# A helical minibinder against a HigA antidote protein

The starting design is a 63-residue minibinder that lays its second and third helices across a HigA-family addiction module antidote protein from Flavobacterium.

Target: MDNNDNFIYNQKVKVIHPGIILRMELIDGRNLSIEEIAKSLNISPTTVGNLFEGLLPISSEIAINISSTYGGTPEHFIRLQNTYDLNIGKS

Starting binder: SIVEEIKERLERIVKNRDKKDFVRLFRFILRNQDQLTDRELQYFLYSLYQKYQEYKRFKRRLQ

This is the structural model for those sequences.
């Protein structure tokens, strides 16, 4: 059993990766596929998948592209990423 | 207030059993995050995510 699996699903840390929030919004909420999202954001499906697993940060470029395509504010996604990084980047 | 509204919706959401309500509340929290402290924002998102995971487990059991 891998600690990464427990972190993603069991929320042992009190912060949530913004990529997981995006997965809920775009896949669960809008019923989009990873392939559709990758095409819209001009990134690979592998990158989308890793982002949605919380394995890659939302960069400023990704935050801008998400906001331009799907709505929201880039600064809001960056705030969530910064808070996540501050709480899990150390031990 | 926004904080009180989110608290009320979090309490109700376990009764609704509707995926759309979870997504709508995530959107509401995100749209209003400028009105929330970092602590409030993460608490609400974390709490809502946990309830959503419970909802998904419940739906799987019922088939």
């Amino acid at each position: 059993m891998d600690n990464n699996d427990n972190f993603i699903y069991n929320q042992k840390v009190k912060v949530i990766h913004p990529g997981i929030i995006l997965r809920m919004e775009l896949i669960d909420g809008r019923n989009l596929s990873i392939e559709e999202i990758a095409k819209s954001l001009n990134i690979s499906p592998t990158t989308v998948g890793n982002l949605f697993e919380g394995l890659l940060p939302i960069s400023s470029e990704i935050a801008i592209n998400i906001s331009s395509t799907y709505g929201g504010t880039p600064e809001h996604f960056i705030r969530l990423q910064n808070t996540y990084d501050l709480n899990i980047g150390k031990s | 207030s926004i904080v009180e509204e989110i608290k009320e919706r979090l309490e109700r959401i376990v009764k609704n059993r509707d995926k759309k309500d979870f997504v709508r509340l995530f959107r509401f929290i995100l749209r209003n995050q400028d009105q929330l402290t970092d602590r409030e924002l993460q608490y609400f998102l974390y709490s809502l995510y946990q309830k959503y995971q419970e909802y998904k487990r419940f739906k799987r059991r019922l088939q």

Binder helix 2 runs past the target's Met24, Glu25 and His76, while helix 3 covers the target's Ile16, Ile21 and Leu80 and forms a salt bridge with its Arg79. All structures and outcomes here are a model's predictions, plausible but never checked by measurement. Each round makes mutations in the template, the best binder so far, and is compared with it.

## Across both helices

Problem: Binder Asp34 hydrogen-bonds to target His76, the backbone of Leu36 bonds to target Arg79, and Tyr46 rests on target Lys14. What follows from changing aspartate 34 to glycine, leucine 36 to aspartate and tyrosine 46 to glutamine?

Solution: The variant ranks far lower, and the model cannot place it with confidence. Glycine may loosen the helix end while the other mutations remove nonpolar bulk.

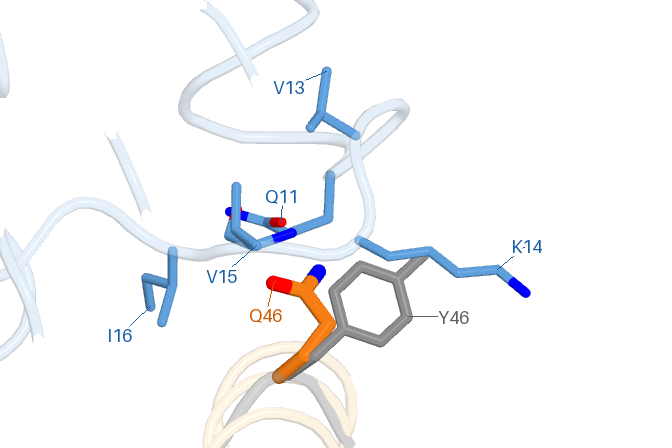
Tyrosine 46 to glutamine, overlaid on the earlier pose near target Lys14, Val15 and Ile16, with the old side chain gray, the new one orange and target residues blue. Only one of the repeated predictions is pictured each time, with dashes for its possible hydrogen bonds; the text goes by what most predictions agree on, which may be fewer bonds.

Problem: Binder Leu30 bonds through its backbone to target His76, Leu45 touches target Ile21, and Tyr52 meets target Met24 and Asp28. How do leucine 30 to lysine, leucine 45 to valine and tyrosine 52 to lysine fare?

Solution: They are inferior by the score. The lysines form salt bridges with target Glu25 and Asp28, but the pose shifts and binder Lys19 loses Asp28. Exposed charge pairs may repay little of the disrupted packing.

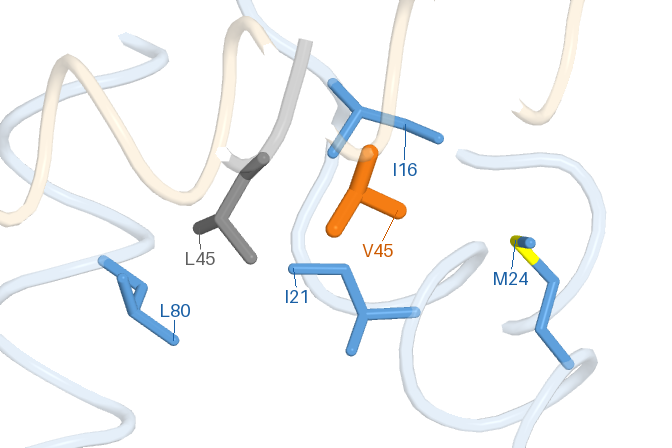
Leucine 45 to valine among target Ile16, Ile21, Met24 and Leu80.

Problem: Binder Leu41 lies on target Arg79 and Leu80, and Gln42 bonds to the backbone of target Ile16. What about leucine 41 to phenylalanine and glutamine 42 to serine, plus tyrosine 52 to arginine beside target Asp28?

Solution: The set is computed to be strongly unfavorable, with no reliable pose. Serine is probably too short for glutamine's bond, though any of the mutations could be responsible.

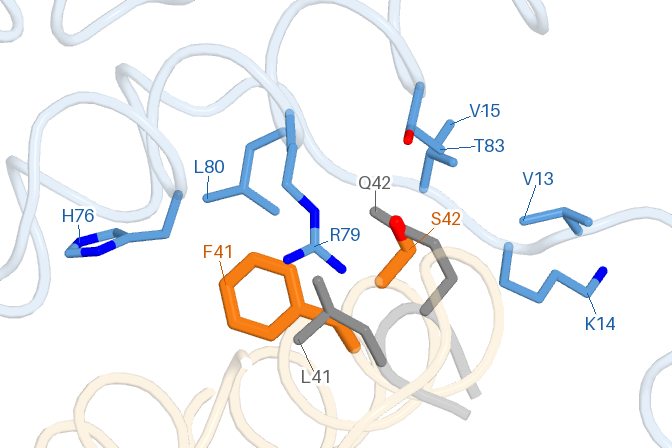
Glutamine 42 to serine and leucine 41 to phenylalanine near target Val15, Arg79, Leu80 and Thr83.

## Helix 2 and its surroundings

Problem: Binder Phe26 sits against target Ile21 and Met24. What does phenylalanine 26 to tyrosine do?

Solution: It ranks higher, and this variant becomes the template. The ring keeps target Ile21 and trades Met24 for Glu25. A hydroxyl likely suits this border between nonpolar and polar surface.

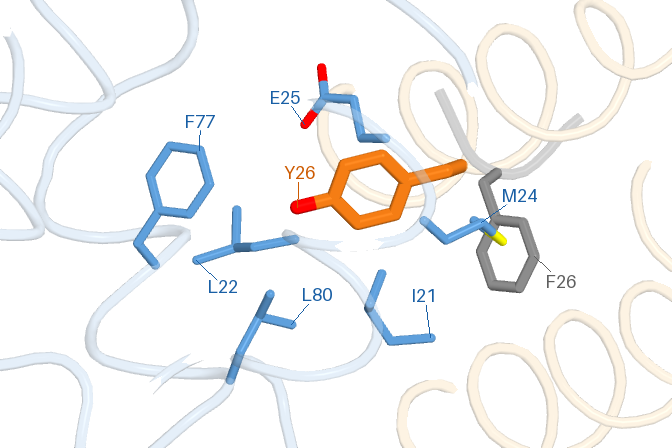
Phenylalanine 26 to tyrosine beside target Ile21, Met24 and Glu25.

Problem: Binder Leu30 now touches target His76, Phe77 and Leu80, while Asp18 and Lys59 have no lasting partner. How do aspartate 18 to arginine, leucine 30 to glutamine and lysine 59 to alanine compare?

Solution: Together they rank lower. Binder Gln30 keeps target His76 and bonds to the Thr73 backbone, but leaves Phe77 and Leu80. The other mutations make no steady contacts, so the cause is unresolved.

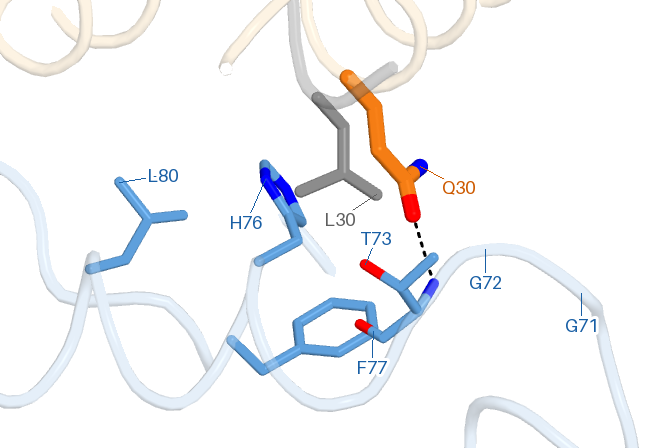
Leucine 30 to glutamine near target Thr73, His76, Phe77 and Leu80.

Problem: Binder Phe22 touches target Met24, Arg27 pairs with target Glu25, and the Leu36 backbone holds target Arg79. What comes of phenylalanine 22 to leucine, arginine 27 to methionine and leucine 36 to alanine?

Solution: The result is far inferior by the score. Binder Leu22 loses its contact, and Met27 touches target Glu25 without a salt bridge. Binder Ala36 keeps the backbone bond, so any cost there probably comes from the missing side chain.

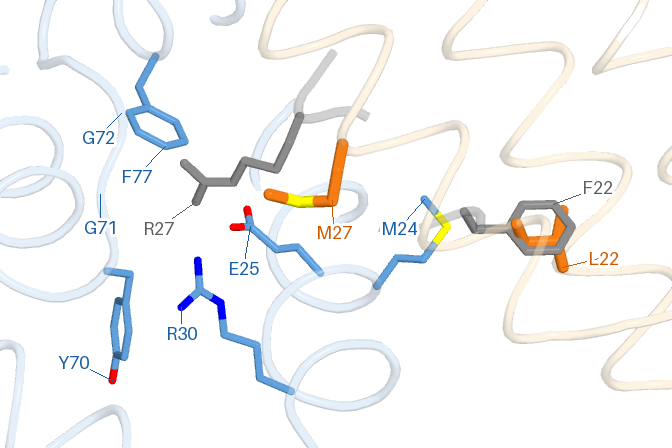
Arginine 27 to methionine and phenylalanine 22 to leucine around target Met24, Glu25 and Arg30.

## Helix 3 and its neighbors

Problem: Binder Leu45, Tyr46 and Tyr49 cover target Leu80, Val15 and Ile20, respectively. What happens with leucine 45 to methionine, tyrosine 46 to valine and tyrosine 49 to valine?

Solution: This is computed to be unfavorable. Binder Met45 adds target Ile21, and both valines reach target Ile16. Still, valine offers less surface than a ring and favors helices less, which may explain the drop.

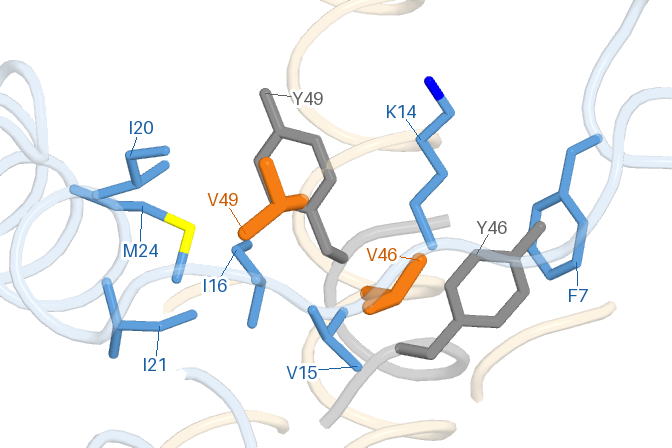
Tyrosines 46 and 49 to valine over target Val15, Ile16, Ile20 and Met24.

Problem: Binder Gln33 bonds to target His76 and Arg79, and Leu41 and Leu45 share target Leu80. Where do glutamine 33 to serine, leucine 41 to glutamate and leucine 45 to alanine land?

Solution: They rank about level, and the template stays. In a shifted pose, binder Ser33 and Glu41 both engage target Arg79, perhaps offsetting the lost nonpolar bulk.

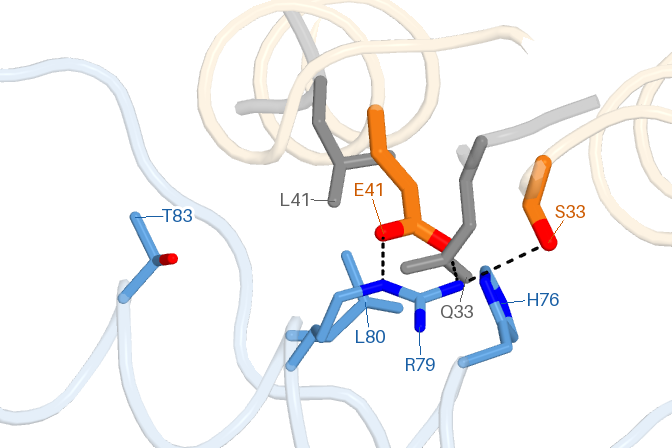
Leucine 41 to glutamate and glutamine 33 to serine near target His76, Arg79 and Leu80.

Problem: Binder Val23 touches target Glu25 and Gly29, Leu41 meets target Arg79 and Leu80, and Ser47 has no regular partner. What of valine 23 to isoleucine, leucine 41 to alanine and serine 47 to aspartate?

Solution: The trio is superior by the score and forms the new template. Binder Ile23 reaches target Met24, Ala41 only grazes target Leu80, and Asp47 stays clear. Less bulk at 41 may let the helices settle, though no mutation is isolated.

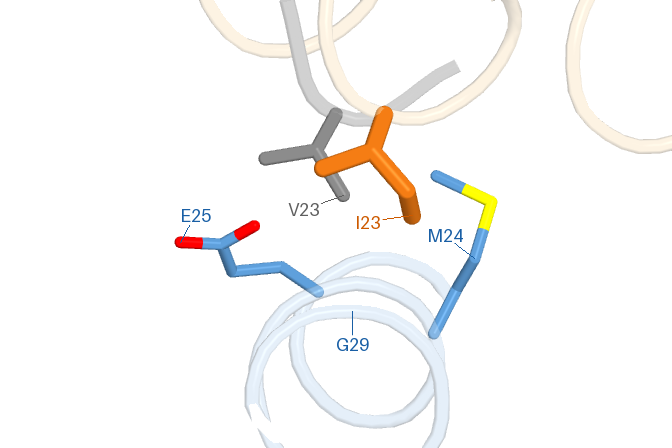
Valine 23 to isoleucine beside target Met24, Glu25 and Gly29.

Problem: Binder Leu30 touches target Phe77, Asp38 pairs with target Arg79, and Tyr46 spans target Lys14 to Ile16. How do leucine 30 to glutamine, aspartate 38 to alanine and tyrosine 46 to phenylalanine perform?

Solution: The score hardly moves, so none is kept. Binder Phe46 preserves the ring's contacts, Gln30 lies on target His76, and Ala38 gives up the salt bridge. Gains and losses may cancel.

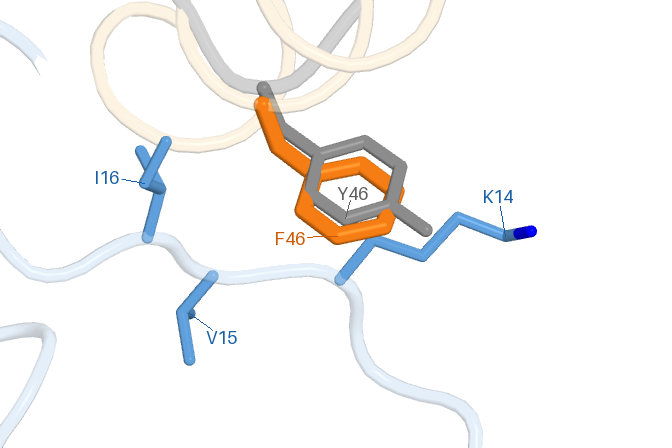
Tyrosine 46 to phenylalanine against target Lys14, Val15 and Ile16.

## The loop and the edges

Problem: Binder Leu36 meets target Arg79 only through its backbone. What is the effect of leucine 36 to glutamate?

Solution: It ranks far lower. The backbone bond disappears, and binder Gln33 and Asp34 lose bonds to target His76. Since aspartate and alanine here also accompany large drops, leucine probably braces the binder's own loop.

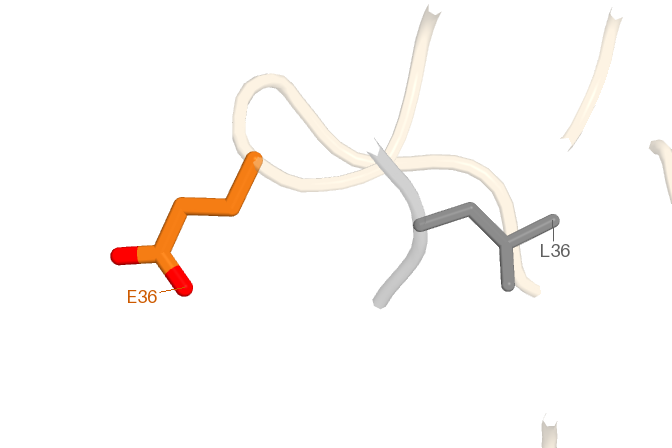
Leucine 36 to glutamate, with the old binder overlaid on the new pose and no target residue near enough to draw.

Problem: Binder Thr37 and Ala41 just brush target Arg79 and Leu80, while Tyr52 bonds to target Asp28. What results from threonine 37 to serine, alanine 41 to leucine and tyrosine 52 to tryptophan?

Solution: The variant is inferior by the score. Binder Leu41 regains its packing, but Trp52 makes no hydrogen bond and Gln42 loses its bond to target Ile16. Those polar losses may outweigh the added bulk.

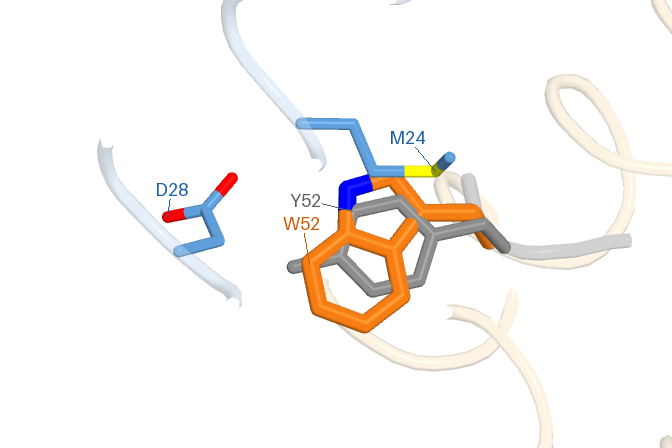
Tyrosine 52 to tryptophan beside target Met24 and Asp28.

Problem: Binder Lys19 bonds to the backbone of target Asp28. Does lysine 19 to arginine matter?

Solution: The ranking is essentially unchanged, and lysine stays. Arginine scarcely reaches target Asp28, suggesting that this edge bond contributes little.

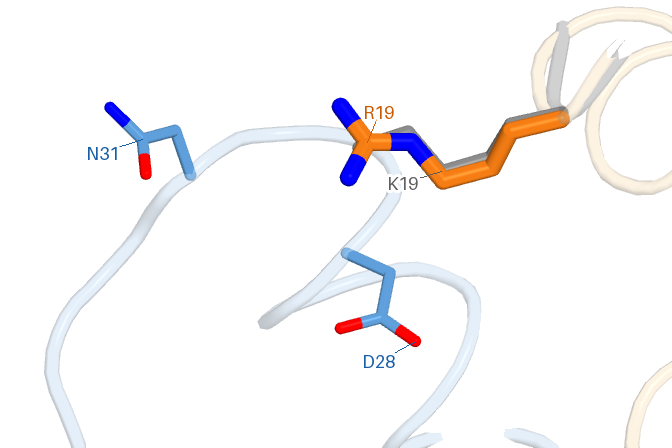
Lysine 19 to arginine near target Asp28 and Asn31.

Problem: Binder Leu45 touches target Ile21 and Leu80, Tyr46 covers target Lys14 to Ile16, and Tyr52 holds target Asp28. How do leucine 45 to tyrosine, tyrosine 46 to isoleucine and tyrosine 52 to tryptophan rank?

Solution: They rank lower, although all three keep their partners and binder Tyr45 adds a bond to target His76. The contacts offer no clear explanation.

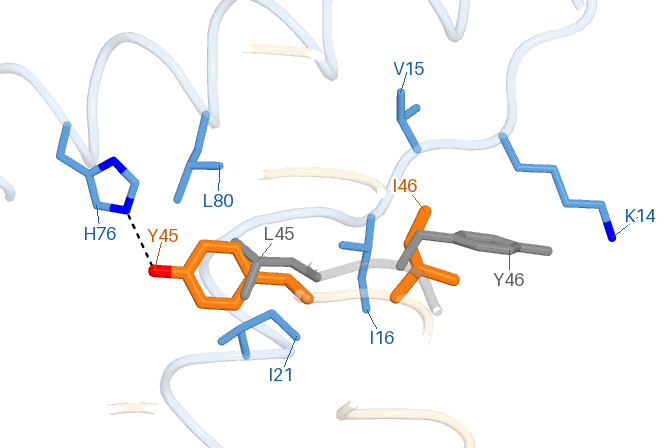
Leucine 45 to tyrosine and tyrosine 46 to isoleucine near target Ile16, Ile21, His76 and Leu80.

## Around target His76 and Ile8

Problem: Binder Leu30 contacts target His76 and Phe77, while Asn16 and Arg61 make no steady contact. What follows from asparagine 16 to lysine, leucine 30 to glutamine and arginine 61 to alanine?

Solution: The combination is computed to be favorable and becomes the template. Binder Gln30 rests on target His76, whose side chain gains bonds from binder Tyr26 and Gln33. The other mutations stay off the interface, so this polar cluster is a plausible cause.

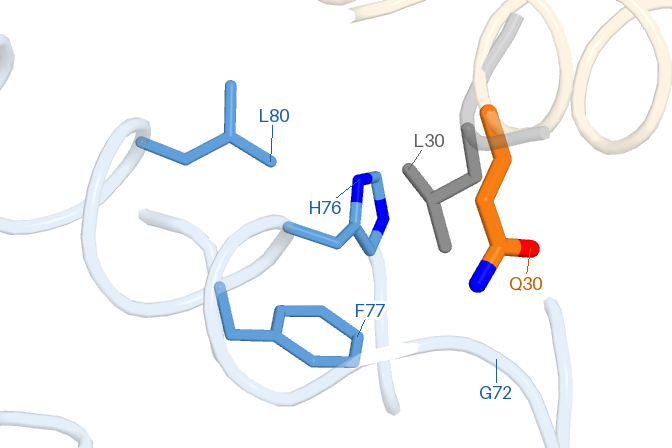
Leucine 30 to glutamine beside target His76 and Phe77.

Problem: Binder Gln30 lies against target His76. What does glutamine 30 to leucine do alone?

Solution: The reversal is inferior by the score. Leucine recovers target Phe77, but those bonds from binder Tyr26 and Gln33 vanish. Glutamine therefore helps in this template, and companion mutations may have masked its benefit earlier.

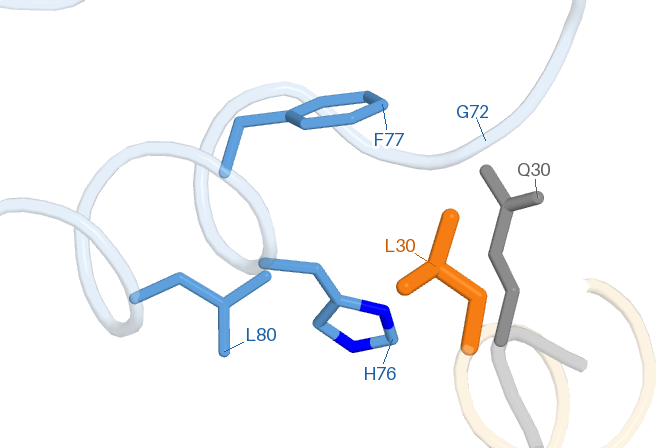
Glutamine 30 to leucine near target His76, Phe77 and Leu80.

Problem: Binder Arg39 leans on target Ile8. How does arginine 39 to glutamine compare?

Solution: It scores much the same and is not kept. Glutamine merely skims target Thr83 and Asn87, so the Ile8 contact seems dispensable.

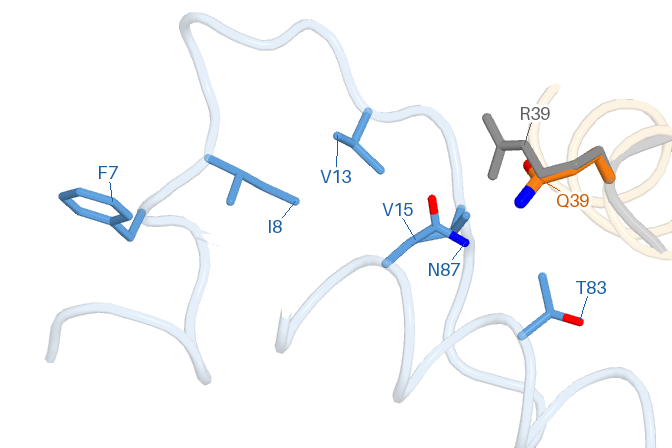
Arginine 39 to glutamine near target Ile8, Thr83 and Asn87.

## The whole interface

The best design comes from round 15 and ranks far higher than the start, with a confidently predicted interface. It carries Lys16, Ile23, Tyr26, Gln30, Ala41, Asp47 and Ala61.

Final binder: SIVEEIKERLERIVKKRDKKDFIRLYRFIQRNQDQLTDREAQYFLYDLYQKYQEYKRFKRALQ

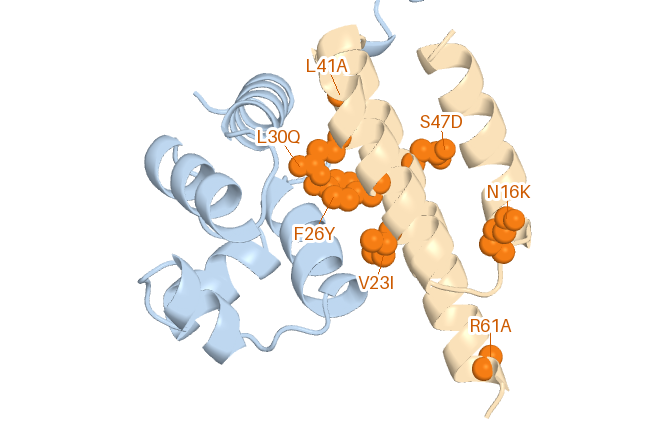
The final complex, with the target pale blue, the binder pale orange and side chains that differ from the start as orange spheres.

The predictions favor polar partners around target His76, supplied by binder Tyr26, Gln30 and Gln33, and a leucine at binder position 36. Single mutations support the choices at 26, 30 and 36.

Less directly, they favor covering the target's nonpolar patch of Val15, Ile16, Ile20, Ile21, Met24 and Leu80 with binder Ile23, Leu45 and aromatic rings at 46 and 49, with a small residue at 41. Around that patch, binder Arg27 pairs with target Glu25, Asp38 with target Arg79, Tyr52 with target Asp28, and Gln42 with the target backbone. Binder positions 19 and 39 appear tolerant.

The model argues against an acid at binder position 36 and, on evidence from combined mutations, against removing the rings at 46 and 49 or replacing Tyr52. Extra salt bridges or hydrogen bonds do not by themselves guarantee a better predicted binder.